Mutating a nanobody against the flagellar chaperone FliS

The target was FliS from Pseudomonadota, a chaperone that holds flagellin before its export. The site was a mostly helical surface, with leucines, isoleucines and aromatic rings among its polar and charged residues.

Target sequence: MNGLQAYQRVNTQTSIVDADPHKLIQLLYDGALERINMAKARMQAKDFEGKGRLISKTMEIVGGLRSFLDFEKGGELAERLETLYDYMERTLFEANRYNDAAKLDEVARLLRQIKEGWDGIRGEVLSGQQAAV

Starting nanobody: QVQLQESGGGLVQAGGSLRLSCAASGSEFQGGIYGWYRQAPGKEREFVAAIFGNALALYADSVKGRFTISRDNAKNTVYLQMNSLKPEDTAVYYCAVLPSLLRNDLYWGQGTQVTVSS

The two are predicted to dock like this:
Amino acid sequence: MNGLQAYQRVNTQTSIVDADPHKLIQLLYDGALERINMAKARMQAKDFEGKGRLISKTMEIVGGLRSFLDFEKGGELAERLETLYDYMERTLFEANRYNDAAKLDEVARLLRQIKEGWDGIRGEVLSGQQAAV
Amino acid sequence: QVQLQESGGGLVQAGGSLRLSCAASGSEFQGGIYGWYRQAPGKEREFVAAIFGNALALYADSVKGRFTISRDNAKNTVYLQMNSLKPEDTAVYYCAVLPSLLRNDLYWGQGTQVTVSS
């Protein structure tokens, strides 16, 4: 996905300048995913200090996402997301402790699933329906 | 609810620096995504920078390397350090917050004018 994705990303950034908070949230998930990818590369290069800093930054982002939840507005969806973010934080801790790239991949997979489904999740909350996920 | 008050705007010559401040009041300071947007005359409001916790800062390509967003949780304040200013940075700068992940709307400050003369 070369030119088409670059075009779509530019078009998406233009849409965020219309004060659409969806794009800010997407950028936040992308920031976490980028740091996971960089941590995997540092682990392969045996730069364990650099890997540790990047995993710690990822854990801070996920912990922030967890504290960012509005349980009053989000109800059951917010509770399910909190459980998932808590799992991610614990999994990142283990990935860091044991230099376990498969655990990094698991967290990345979960973040991608949330990111890709975010519009549907947001739409259900805004319509007053709780997501069953 | 969060309320935002910007300050630090003004007139500066090209190549100069300014630091904008956004004082936030309310119990949601630590959990939100805070950002800066700007609106030049006759143009749409555009993204400049955003910060989430102390872990992630994001920048528009046009300001990357020149602007730095930061926060001071003890003062409930978000900053935008603007270096190497250009005339095209002239705009009203707005602080904004998305207070929670499941909200639909950004909350905005009143704006502060930045004018960069050649």

Every structure and binding verdict here came from prediction, not measurement. Residues are numbered sequentially along each chain, not by an antibody scheme.

At the start, the nanobody's CDR1 and CDR2 lay over target Leu24, Leu28 and Phe68, while CDR3 stretched from target Pro21 to Trp118. Each mutant was built on the current lead and compared with it.

The I33V+R103A mutant was predicted to perform better against FliS than the starting design. In CDR1, Ile33 had touched target Leu24, Leu28 and Phe68, whereas valine kept only Phe68 in this model. In CDR3, Arg103 had grazed target Lys73, and alanine instead made a backbone hydrogen bond to target Arg122. Removing a positive charge near two basic residues may have helped, though neither mutation was tested alone. Both were carried forward.

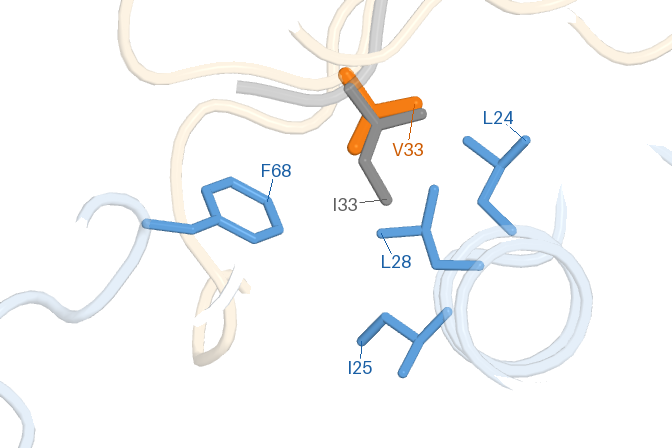
I33V beside target Leu24, Leu28 and Phe68, with the old side chain gray, the new one orange and target residues blue. Only one of the repeated predictions is pictured each time, with dashes for its possible hydrogen bonds; a bond that most other predictions lack is treated as absent in the text.

With F52M, the modelled interface became stronger. The CDR2 methionine kept the ring's contacts with target Leu28, Gly64 and Leu65 and exchanged Phe68 for Ile61. A flexible hydrophobic chain perhaps fitted between these helices more easily than a rigid ring. This mutant became the current lead.

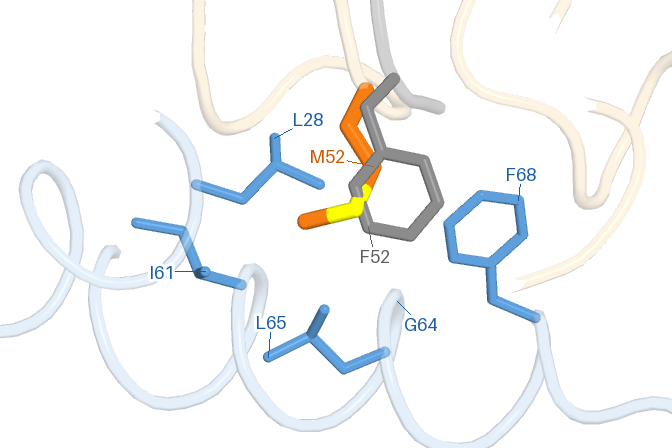
F52M among target Leu28, Ile61, Gly64, Leu65 and Phe68.

For G32A+L98Q+L101M, predicted binding worsened sharply, and no reliable pose emerged. Binder Gly32 had only brushed target Phe68, but CDR3 Leu98 and Leu101 had both rested on target Ile25 and Phe68. A polar glutamine on that greasy surface was a plausible liability, though the three effects could not be separated.

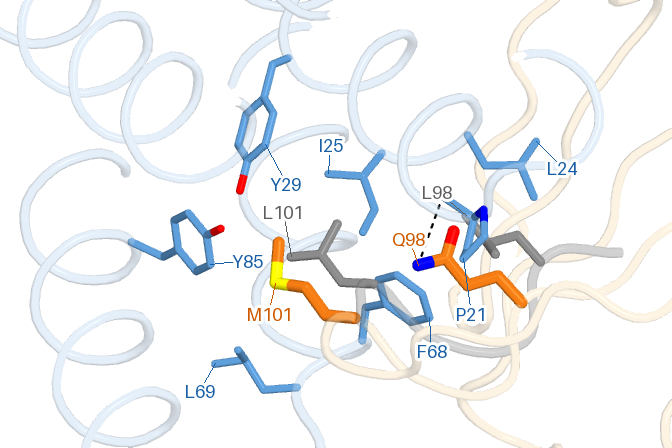
L98Q and L101M with target Pro21, Ile25, Phe68 and Tyr85.

The L101M+L102F mutant gave a gain in predicted affinity. Binder Met101 kept the backbone hydrogen bond to target Phe68 and the packing on Phe68, Leu69, Tyr85 and Trp118, trading Ile25 for Leu65. Binder Leu102 had met target Leu77 and Trp118, to which phenylalanine added Leu69, Asp70, Gly74 and Ala78. Binder Ser100 also reached target Asp70. The ring probably used the space left by the target's small glycine and alanine, although the credit belonged to the pair. Both were kept.

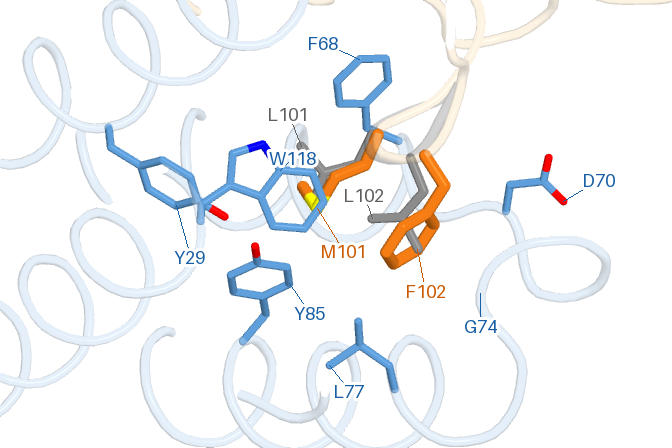
L101M+L102F against target Phe68, Gly74, Leu77, Tyr85 and Trp118.

Introducing L58F+D105R decreased the computed affinity. CDR2 Phe58 touched target Leu27 and Leu28 just as leucine had, and CDR3 Arg105, like aspartate, only skimmed target Pro21. Binder Met52 lost target Leu65, so the added bulk may have disturbed nearby packing without finding new partners.

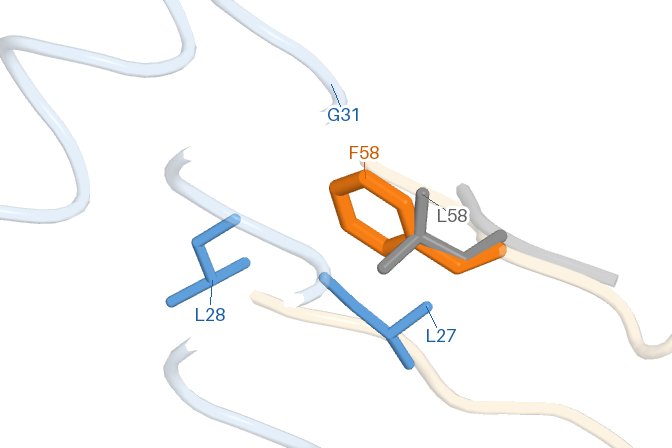
L58F beside target Leu27, Leu28 and Gly31.

The D105W mutant was expected to perform worse than the current lead. Despite its size, tryptophan still hardly reached target Pro21. Elsewhere, binder Leu56 gained target Arg35, and binder Met101 exchanged target Leu65, Leu69 and Tyr85 for Tyr29 and Leu81, suggesting an indirect cost through the seating of CDR3.

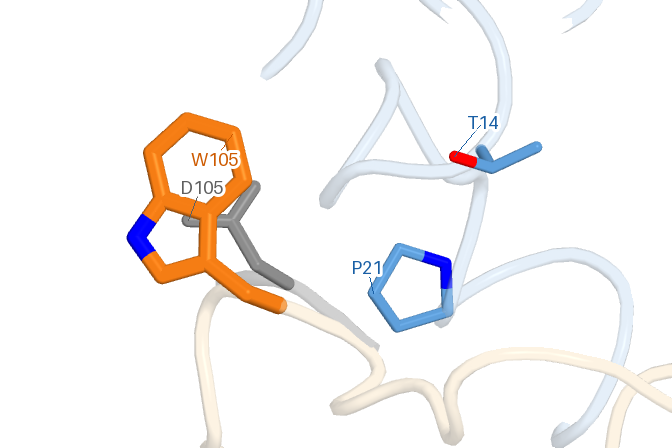
D105W near target Thr14 and Pro21.

Under S100Y+M101V, the predicted interface became far weaker, with no trustworthy pose. Binder Ser100 had lain against target Asp70, and binder Met101 had reached target Leu65, Tyr85 and Trp118. A short, branched valine probably could not span that pocket, and tyrosine may have crowded its rim.

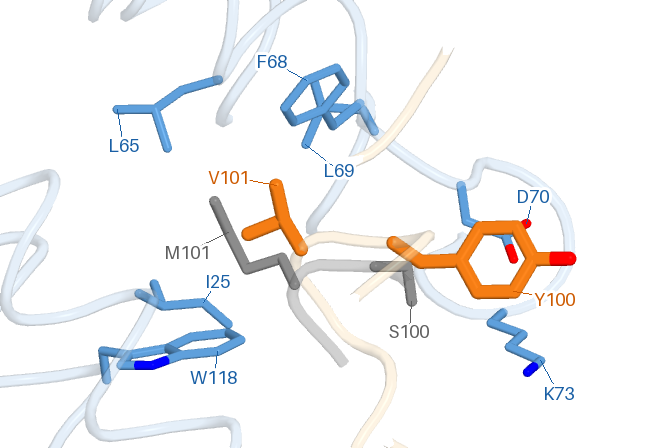
S100Y+M101V with target Leu65, Phe68, Asp70 and Trp118.

For V33A+L58F+L106P, computed binding worsened. In the current lead, binder Val33 touched target Leu24, Leu28 and Phe68, but alanine retained only Phe68. Binder residue 58 moved from target Leu27 to Leu24, and binder residue 106 from target Ala19 to Pro21. The whole pose shifted, with binder Met52 leaving target Ile61 and Leu65 for Leu24 and Phe68, so no single mutation could be blamed.

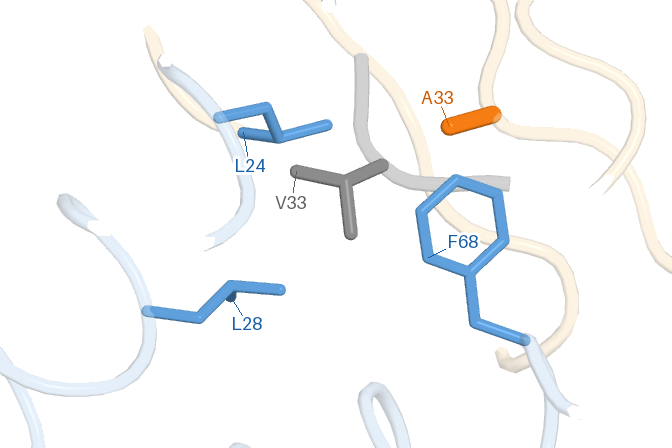
V33A facing target Leu24, Leu28 and Phe68.

The L98F+D105N mutant showed a loss of predicted affinity. Binder Phe98 kept leucine's partners, target Pro21, Leu24, Ile25 and Phe68, while binder Asn105 made no lasting contact. Binder Phe102 lost target Asp70, but these small differences did not clearly explain the result.

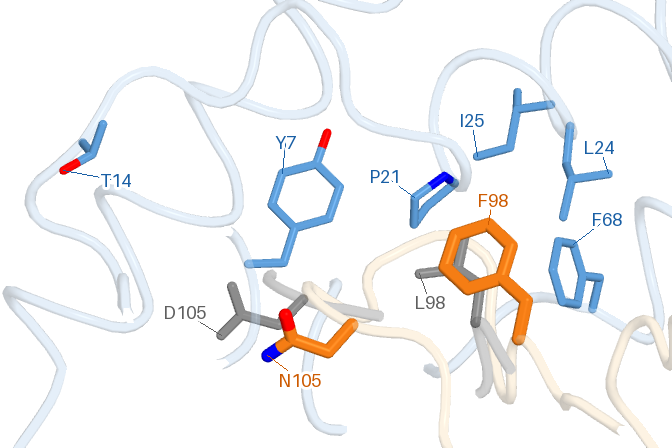
L98F+D105N near target Pro21, Leu24, Ile25 and Phe68.

Introducing L98F alone lowered the predicted affinity. The ring no longer met target Leu24, the binder's framework Phe47 lost target Leu27, and binder Leu58 lost target Leu28. Hydrophobicity alone seemed insufficient here, and leucine's shape probably let its neighbours settle closer.

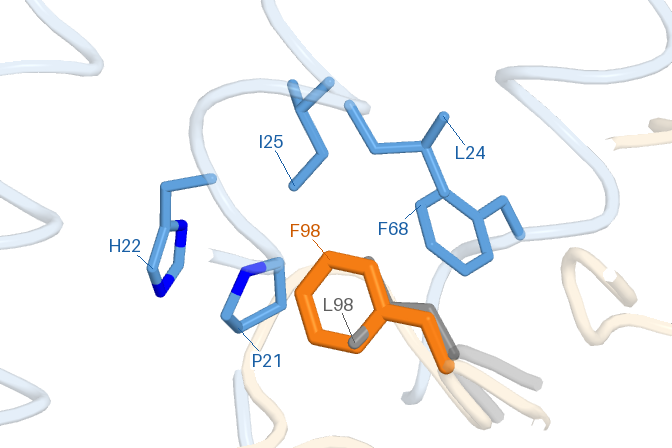
L98F among target Pro21, His22, Leu24, Ile25 and Phe68.

The V33L mutant was predicted to perform far worse than the current lead. Leucine touched the same target Leu24, Leu28 and Phe68, but the packing around it changed. Binder Met52, Leu58 and Leu98 lost target Leu65, Leu28 and Leu24 respectively, while binder Phe47 gained target Leu24 and binder Met52 gained target Phe68. The longer side chain may have wedged into an already full cluster.

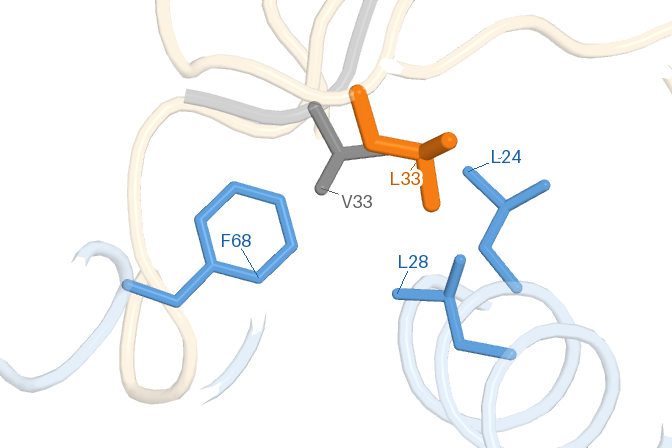
V33L against target Leu24, Leu28 and Phe68.

With N54F+F102V, the modelled interface became much weaker, and the nanobody could not be placed reliably. CDR2 Asn54 had only grazed target Lys57, whereas binder Phe102 had covered a broad patch including target Gly74, Leu77 and Trp118. Losing that ring was the likelier cause, although it was not isolated.

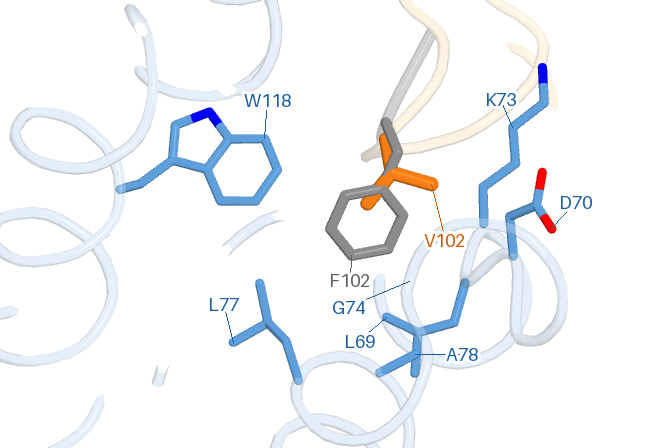
F102V beside target Leu69, Gly74, Leu77, Ala78 and Trp118.

For V33W+S100Q+N104V, predicted binding worsened greatly, leaving no dependable pose. Tryptophan was probably too large for the space binder Val33 had occupied. The mutations could also have disrupted binder Ser100 on target Asp70 and binder Asn104 on target Leu126.

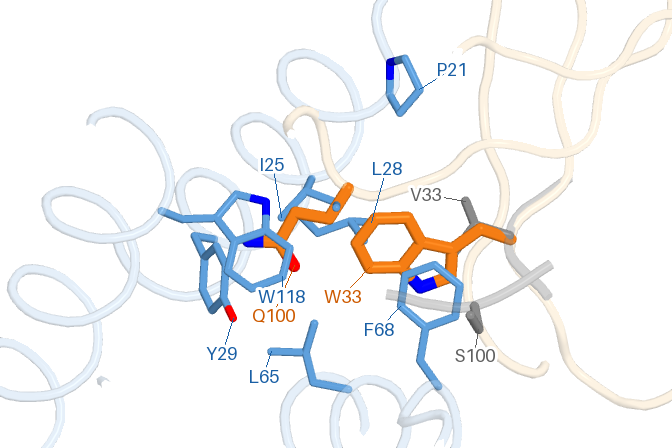
V33W and S100Q laid onto the earlier design's pose, with target Ile25, Leu28, Phe68 and Trp118.

The A57Y+L58V+L98I mutant gave a large loss of predicted affinity. Binder Ala57 had brushed target Arg35, and tyrosine found no stable partner. Binder Val58 lost target Leu28, and binder Ile98 lost target Ile25. Further away, binder Val33 left target Leu24, and binder Met101 traded target Leu65 and Tyr85 for Leu81. Branching nearer the backbone may have denied both replacements the leucines' reach.

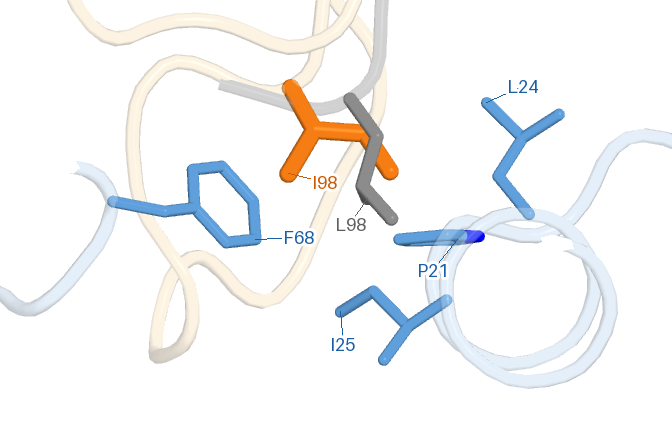
L98I with target Pro21, Leu24, Ile25 and Phe68.

Introducing F29L+G31N+D105R increased the predicted affinity. CDR1 Gly31 had scarcely met target Phe68, but asparagine lay against target Ser67 and hydrogen-bonded to its backbone. Binder residue 29 had no persistent contact before or after, and binder residue 105 still only skimmed target Pro21. The new hydrogen bond was the most visible explanation, though not a proven one. All three mutations entered the current lead.

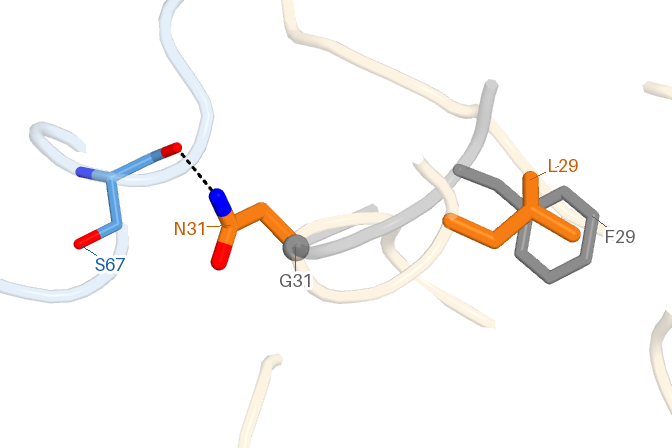
G31N and F29L with target Ser67.

The L56V+L98Q mutant was expected to perform far worse than the current lead. CDR2 Val56 kept target Ile61 but exchanged Leu28 for Glu60. Binder Gln98 lost target Leu24 and stayed against Pro21, Ile25 and Phe68, probably burying an amide without good partners. Despite some new hydrophobic contacts elsewhere, binder Asn31 let go of target Ser67, and binder Ala55 of target Glu60.

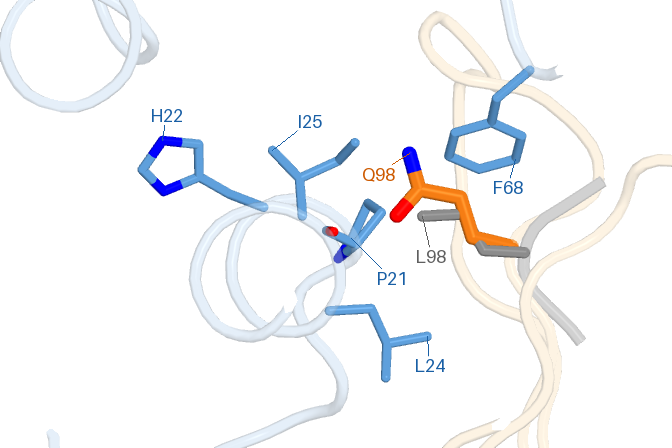
L98Q among target Pro21, Leu24, Ile25 and Phe68.

Under P99L, the computed interface became weaker. Either CDR3 residue only grazed target Phe68, yet binder Asn31 lost target Ser67, and binder Met101 exchanged target Leu65 for Leu81. Proline's rigidity may have held the loops in a useful shape.

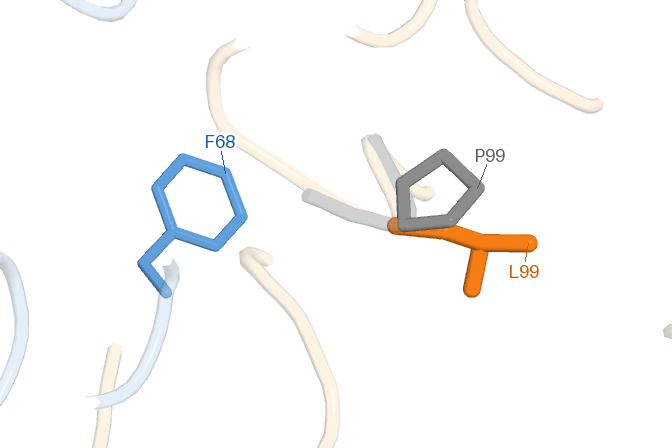
P99L beside target Phe68.

The best design overall carried F29L+G31N+I33V+F52M+L101M+L102F+R103A+D105R. It was predicted to bind far better than the start, with moderate confidence in the modelled interface.

Final nanobody: QVQLQESGGGLVQAGGSLRLSCAASGSELQNGVYGWYRQAPGKEREFVAAIMGNALALYADSVKGRFTISRDNAKNTVYLQMNSLKPEDTAVYYCAVLPSMFANRLYWGQGTQVTVSS

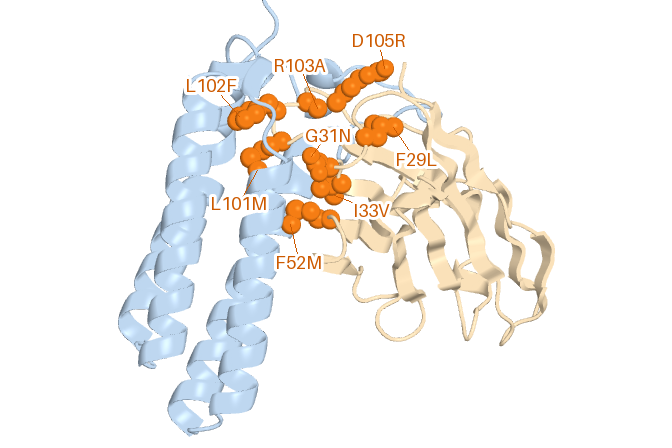
The final complex, with FliS pale blue, the nanobody pale orange and side chains that differ from the start as orange spheres.

The predictions favored closely fitted hydrophobic side chains. On the binder, Val33 and Leu98 shared target Leu24 and Phe68, while flexible Met52, Leu56 and Leu58 surrounded target Leu28. In CDR3, long Met101 and aromatic Phe102 covered the region around target Leu69 and Trp118, supported by a backbone hydrogen bond to target Phe68. Small polar residues suited the rim, with binder Asn31 bonding to target Ser67 and binder Ser100 to target Asp70. The predictions disfavored leucine at binder position 33, phenylalanine at 98 and leucine in place of Pro99. On evidence from combined mutations only, they also argued against glutamine at binder position 98, valine at 101 or 102, and resizing Leu58.